# A nanobody against a RelE/ParE family toxin

We start with a 118-residue nanobody, modelled against a bacterial RelE/ParE family toxin from a type II toxin-antitoxin system.

Target sequence: MYRIQLARRAERGLRRIRQGDPTSYQRIAEAIRSLARDPQPAGVVKMAMFDPPAWRLRVGQYRVVYEIHETEVVIVGVNVAPRGEVYR

Starting nanobody: QVQLVESGGGLVQPGGSLRLSCVASGFTFDDYSMNWFRQAPGKEREFVAGVIVAIDFTYYADSVKGRFTVSRDDAKNTVYLQMNSLKPEDTGVYYCKREDYDPAFNLWGQGTQVTVSS

The two are predicted to dock like this:
């Protein structure tokens, strides 16, 4: 099981979503918690241009951007997904 | 002034219970991880339990899982550690820590002594 950490930008993003869209906040929080057991769920996209590589997961109209380290998952950002962004 | 103050430590027999409190001043803990560590004499501080407040996610060290529970009271800006079924190996100074991904935002409390002995 991976330890989860949130970067400050991700914490601020989550707080804004909790205040303005609490239903989506609950779905996003559950998705992040599930990354502790499975950091590469179905539908995740690898963003190979980053070092270390970043990953993105869509939750409704939002995306979660994170990194996978040996023993932890670091949530780098949570924001509205850009229009036209592709998920598999 | 930004600080963390632990309380609730004491002497207890094996099998007993204690509840530790960590009161935060000068900041709200919603943007941080709030963690408990402990240090036995002659040993390094070790992680015990904590909460990632932003996603309401609690973590426990294997040695305390099922016996200890982290909770919080946001109105009092306080994090708790409920310790049940205490063992002599739980003896140590318990510290509350504010943690962030950026270590410049980390902050330690002063600690509270927990002693478990017959």
């Amino acid at each position: 099981m991976y330890r989860i950490q949130l970067a400050r930008r991700a914490e601020r993003g989550l707080r804004r979503i909790r205040q303005g869209d609490p239903t989506s906040y609950q779905r996003i929080a559950e998705a992040i918690r599930s990354l502790a057991r499975d950091p590469q769920p179905a539908g995740v996209v690898k963003m190979a241009m980053f070092d270390p590589p970043a990953w993105r997961l869509r939750v409704g109209q939002y995306r979660v951007v994170y990194e996978i380290h040996e023993t932890e998952v670091v949530i780098v950002g949570v924001n509205v997904a850009p229009r036209g962004e592709v998920y598999r | 002034q930004v600080q963390l103050v632990e309380s609730g430590g004491g002497l207890v027999q094996p099998g007993g219970s204690l509840r530790l409190s960590c009161v935060a001043s000068g900041f709200t803990f919603d943007d941080y991880s709030m963690n408990w560590f402990r240090q036995a004499p002659g040993k390094e501080r070790e992680f015990v339990a904590g909460v990632i407040v932003a996603i309401d996610f609690t973590y426990y060290a294997d040695s305390v899982k099922g016996r200890f529970t982290v909770s919080r009271d946001d109105a009092k800006n306080t994090v708790y550690l409920q310790m049940n079924s205490l063992k002599p190996e739980d003896t140590g100074v318990y510290y509350c820590k504010r943690e962030d991904y950026d270590p410049a935002f980390n902050l330690w409390g002063q600690g509270t002594q927990v002693t478990v002995s017959s």

Numbering runs sequentially along each chain, without an antibody scheme. All structures and binding effects here come from prediction and scoring, not from measurement.

The nanobody's CDR2 loop lays Ile52, Ile55, Phe57 and Tyr59 across the target's first strand and a neighboring helix. In CDR1, Asp31 forms a salt bridge with target Arg15, and Tyr32 rests against target Arg8. From CDR3, Glu99 and Asp100 pair with target Arg3 and Arg8, respectively, while Tyr101 and Phe105 add aromatic packing.

Each trial mutates the nanobody and is compared with the working design, the best so far.

## CDR2 and the target's helices

Trial 1 combines Ala54Asp, Ile55Val and Asn106Thr, and is predicted to weaken binding. Originally, Ala54 makes a backbone hydrogen bond to target Tyr25, Ile55 packs against target Leu6, Ala29 and Ile32, and Asn106 has no steady contact. The variant finds no reliable pose, so we cannot read its contacts or blame one mutation.

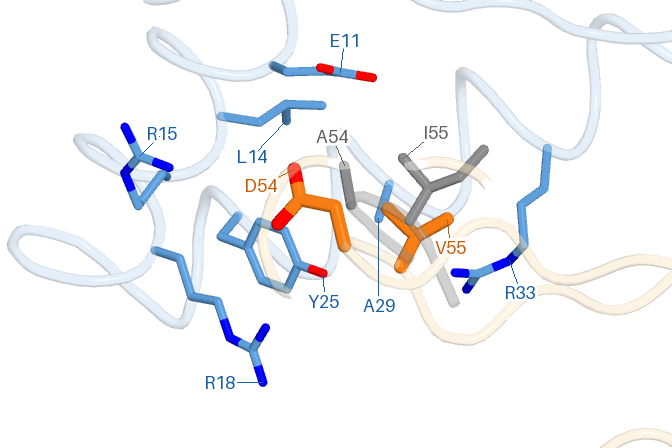
Ile55Val and Ala54Asp laid onto the earlier pose near target Tyr25, Ala29 and Arg33, with old side chains gray, new ones orange and target residues blue. In every panel, a dashed line is a polar contact in that particular model; the text counts only contacts that most of the models share.

Trial 2 takes Ile55Val alone, which is inferior by the score. Again no dependable pose emerges. Valine can make the same backbone hydrogen bond that Ile55 makes to target Arg33, but it is one carbon smaller and may underfill the hydrophobic patch.

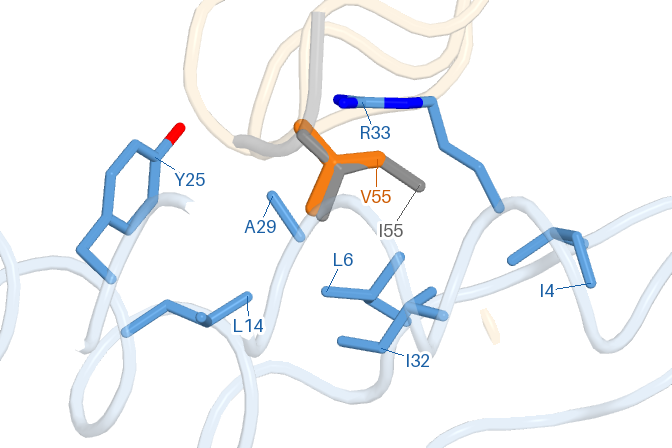
Ile55Val beside target Leu6, Ala29, Ile32 and Arg33.

In trial 3, Tyr32Gln, Phe57Leu and Phe105Asp are together computed to be unfavorable. They remove three rings: Tyr32 and Phe105 from target Arg8, and Phe57 from target Arg33 and Ala36. Losing so much packing could explain why the pose becomes uncertain.

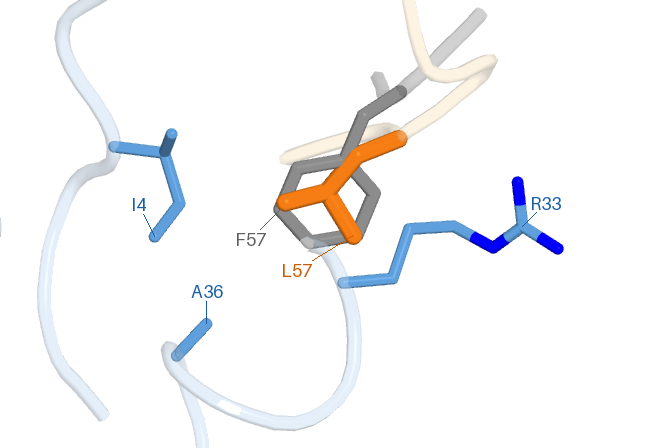
Phe57Leu beside target Ile4, Arg33 and Ala36.

## The charged helix and the first strand

Trial 4, Tyr32Arg, is predicted to strengthen binding and becomes the working design. Like the tyrosine, the arginine packs against target Arg8, although this puts two positive charges close together. Elsewhere, nanobody Asp100 is no longer near the like-charged target Glu11, and nanobody Tyr59 loses its hydrogen bond to the backbone of target Ile4. Relieving that acidic repulsion may help, but the contacts offer no clear explanation.

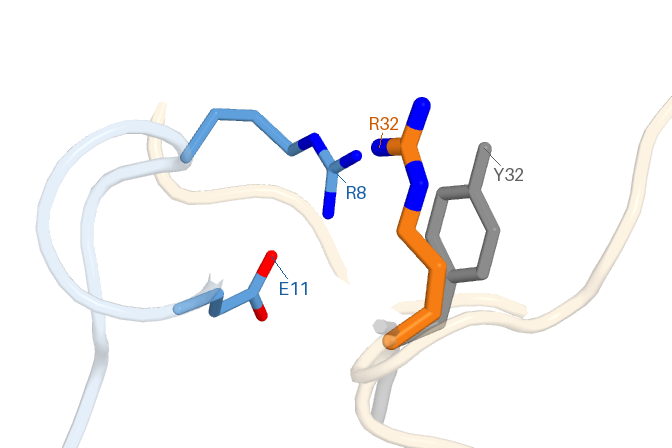
Tyr32Arg with target Arg8 and Glu11.

Trial 5 brings Arg32Tyr, Phe57Tyr and Asp100Thr, and proves inferior by the score. It undoes the previous mutation, adds a hydroxyl to the ring lying on target Arg33, and removes an acid that now only grazes target Gln5. With no trustworthy pose, we cannot separate these effects.

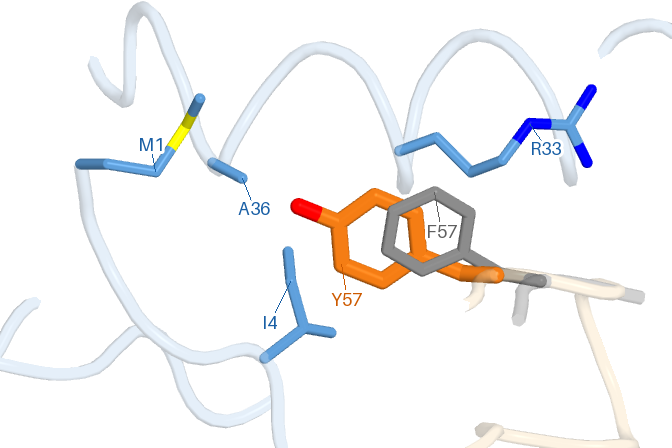
Phe57Tyr among target Met1, Ile4, Arg33 and Ala36.

Trial 6, Tyr59Phe, leaves predicted binding about the same and is not kept. Either ring packs against target Arg3. The tyrosine has already lost its hydrogen bond, so its hydroxyl seems to contribute little here.

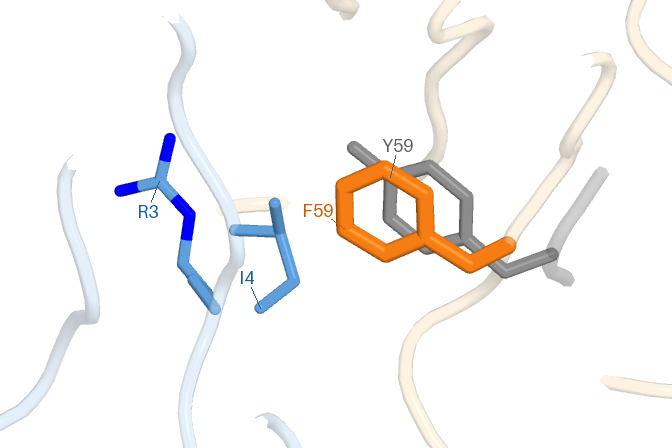
Tyr59Phe beside target Arg3 and Ile4.

In trial 7, Ser33Ala, Ala54Ile and Tyr101Phe are computed to be favorable, and all three enter the working design. The pose shifts. Ile54 retains the backbone hydrogen bond to target Tyr25 and adds packing on target Leu14, a natural partner for a larger hydrophobic side chain. Where Tyr101 touched target Val74, Phe101 lies against target Ala7, Arg8 and Glu11.

Ala33 gives up the serine's faint contact with target Glu11, and nanobody Arg32 now forms a salt bridge with that glutamate. Better packing and charge pairing are both plausible causes, but the credit belongs to the set.

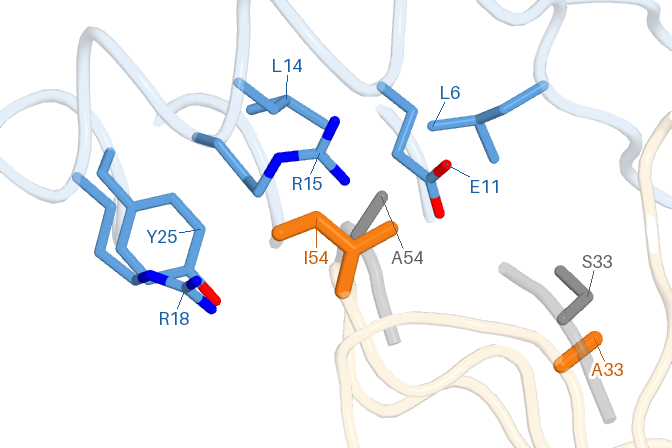
Ala54Ile and Ser33Ala near target Glu11, Leu14 and Tyr25.

Trial 8 repeats Tyr59Phe in this new setting, where it is superior by the score and is carried forward. The ring still packs on target Arg3, now joined by nanobody framework residue Phe47, while nanobody Ile52 gains contact with target Leu6. Perhaps dropping the hydroxyl lets the shifted interface settle more closely. A mutation's value can depend on its surroundings.

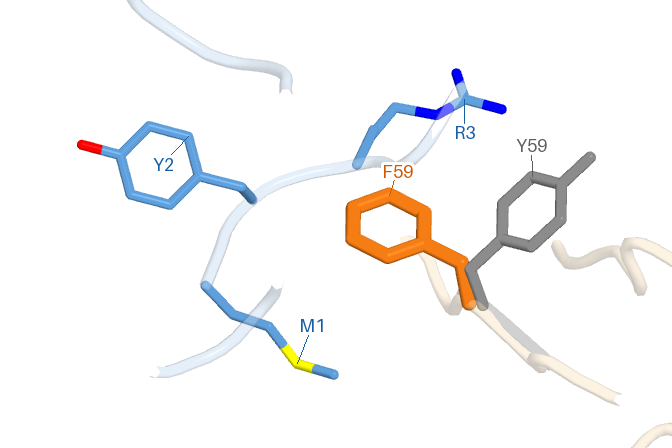
Tyr59Phe beside target Met1, Tyr2 and Arg3.

## Along the CDR1 and CDR2 surface

Trial 9, with Asp31Gly, Ile54Val and Phe59Val, is predicted to weaken binding greatly. Glycine cannot replace the salt bridges from Asp31 to target Arg15 and Arg18, and the valines offer less surface to target Leu14 and Arg3. No reliable pose remains, and any of these losses might be responsible.

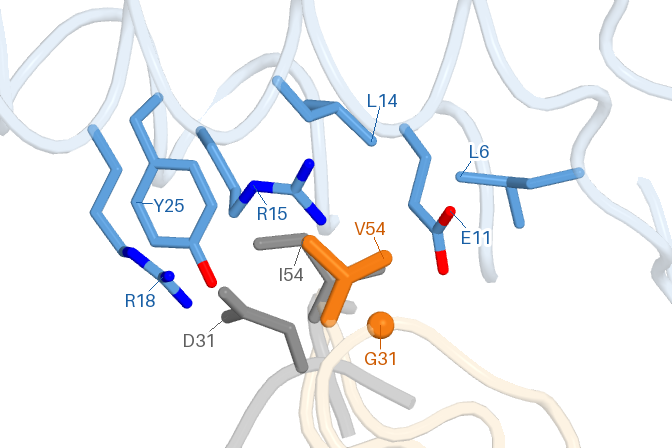
Ile54Val and Asp31Gly near target Leu14, Arg15 and Arg18.

Phe57Tyr, alone in trial 10, is computed to be unfavorable. The ring keeps its packing on target Ile4, Arg33 and Ala36 but loses target Met1. Tyr57 gains a hydrogen bond to the backbone of target Tyr2, and nanobody Ile55 picks up target Ile4. The new bond may not repay the lost packing and the cost of drawing a hydroxyl out of water.

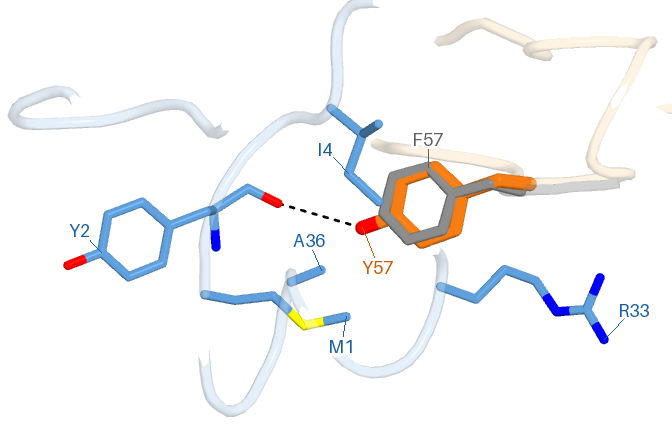
Phe57Tyr with target Met1, Tyr2, Ile4, Arg33 and Ala36.

For trial 11, Ile54Asp, Phe59Tyr and Phe101Tyr, the result is far inferior by the score. A charge replaces the hydrophobic partner of target Leu14, and hydroxyls return to the rings on target Arg3 and Ala7. The added polarity probably suits these sites poorly, though without a dependable pose we cannot say which matters most.

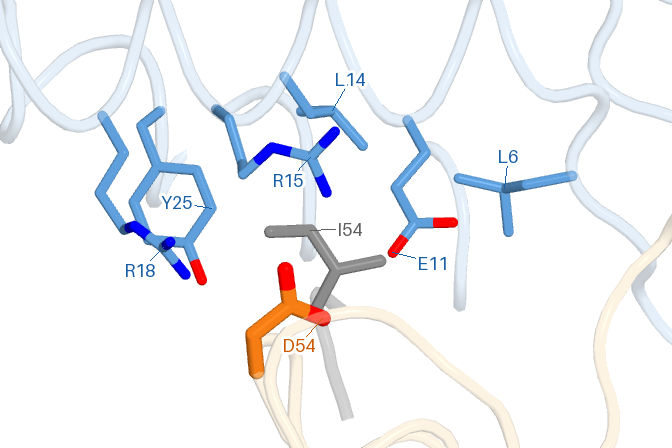
Ile54Asp laid onto the earlier pose near target Leu6, Leu14 and Tyr25.

Trial 12, Ile55Met, is predicted to weaken binding sharply. Isoleucine packs against target Ala29 and Ile32, whereas the methionine variant cannot be placed with confidence. Both the smaller valine and the longer, more flexible methionine fare worse, suggesting that this patch selects for shape as well as hydrophobicity.

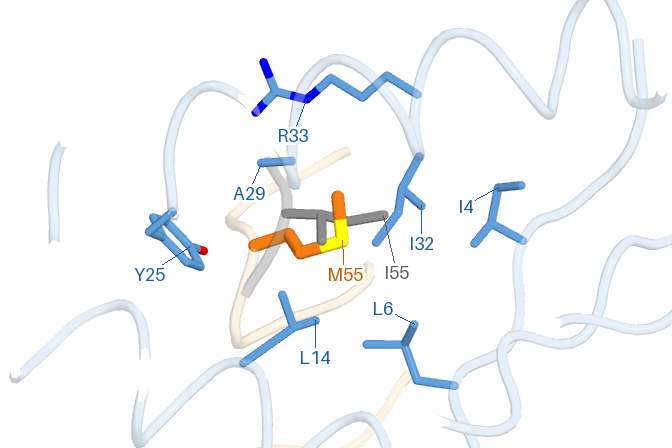
Ile55Met beside target Ala29, Ile32 and Arg33.

## CDR3 and its effects across the interface

In trial 13, Glu99Asn is computed to be strongly unfavorable. Glu99 has no steady target contact in the working design, and asparagine only brushes target Gln5. Yet nanobody Arg32 loses its salt bridge to target Glu11 and sits near target Arg8, while nanobody Ile52 and Phe57 lose target Leu6 and Met1. Nanobody Asp100 pairs with target Arg8 and Ile55 reaches target Ile4, apparently without compensating. Glu99 may support the arrangement indirectly.

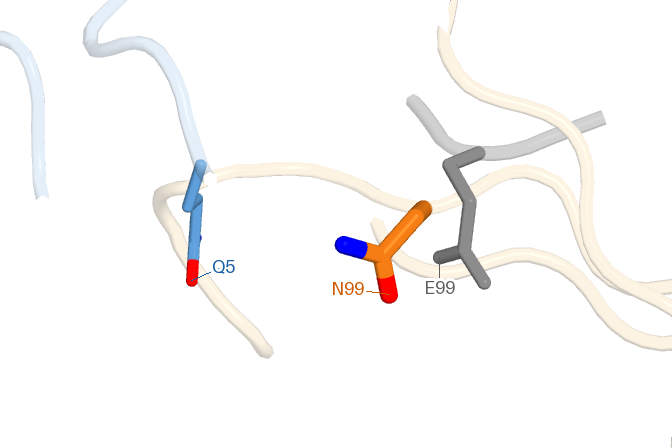
Glu99Asn near target Gln5.

Trial 14 joins Ile55Val, Phe57Lys and Phe101Tyr, and is far inferior by the score, with no convincing pose. Valine trims the contact with target Ala29 and Ile32, tyrosine adds polarity near target Ala7, and lysine replaces a ring beside target Arg33 with a potentially repelling charge. Their individual costs are unresolved.

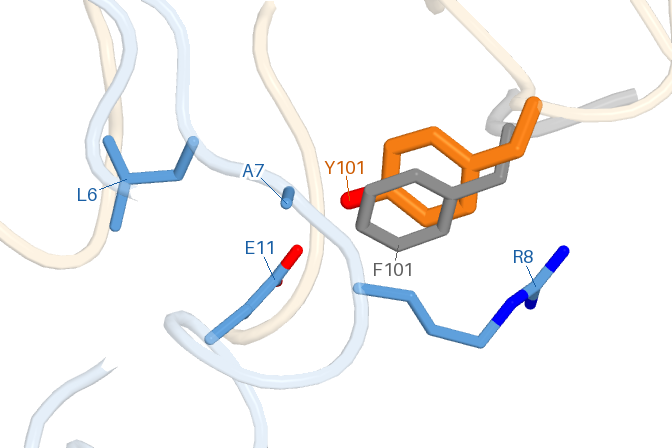
Phe101Tyr laid onto the earlier pose beside target Ala7, Arg8 and Glu11.

Val53Ile, Phe57Tyr and Phe105Asp, in trial 15, are predicted to weaken binding markedly. Positions 53 and 105 make no steady target contact before or after, but Tyr57 lacks the phenylalanine's packing on target Met1 and Ala36. Nanobody Phe101 also loses target Arg8 and Glu11, and nanobody Arg32 approaches target Arg8. New contacts from nanobody Phe59 to target Met1 and from Asp100 to target Arg8 seem insufficient to offset this.

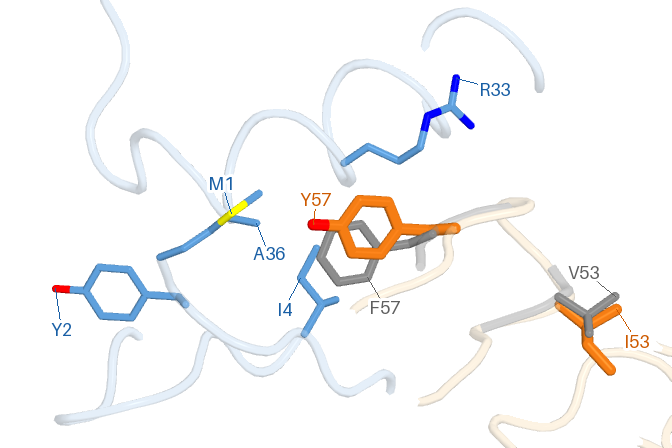
Phe57Tyr and Val53Ile, with target Met1, Ile4, Arg33 and Ala36.

Trial 16, Ala104Gly, is computed to be highly unfavorable, although neither residue holds a target contact. Nanobody Arg32 again trades its salt bridge with target Glu11 for proximity to target Arg8, and nanobody Phe57 and Phe101 lose target Met1 and Arg8. Meanwhile, nanobody Phe59 reaches target Met1 and Glu99 pairs with target Arg3. Glycine may loosen CDR3 enough to disturb its neighbors.

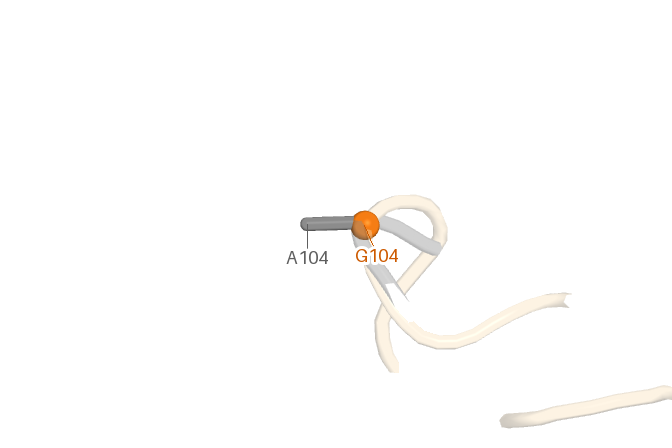
Ala104Gly, with the old nanobody laid onto the new pose and no target residue close enough to draw.

## The interface as a whole

The best design is the one from trial 8, carrying Tyr32Arg, Ser33Ala, Ala54Ile, Tyr59Phe and Tyr101Phe. It is far superior to the start by the score, and its interface is predicted with confidence.

Final nanobody: QVQLVESGGGLVQPGGSLRLSCVASGFTFDDRAMNWFRQAPGKEREFVAGVIVIIDFTFYADSVKGRFTVSRDDAKNTVYLQMNSLKPEDTGVYYCKREDFDPAFNLWGQGTQVTVSS

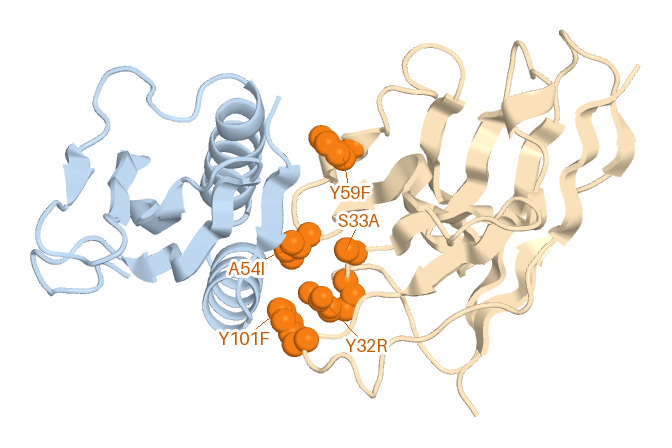
The final complex, with the target pale blue, the nanobody pale orange and the mutated side chains as orange spheres.

So what does this target want? The predictions favor closely fitted hydrophobic side chains in CDR2: Ile52 on target Ile4 and Leu6, Ile54 on target Leu14, and Ile55 on target Ala29 and Ile32. They favor phenylalanine at nanobody position 57, between the target's N-terminus and Arg33, at 59, sharing target Arg3 with Phe47, and at 101, against target Ala7, Arg8 and Glu11. The charged helix is met by opposite charges, with Asp31 facing target Arg15 and Arg18, and Arg32 facing target Glu11. Support for the choices at 54 and 101 comes from combined mutations, as does that for 31, while 52 and 47 are never varied.

The predictions argue against valine or methionine at nanobody position 55, tyrosine at 57, and combinations that shrink or add charge to the hydrophobic contacts. They also favor keeping Glu99 and Ala104, which appear to support the interface without steadily touching the target.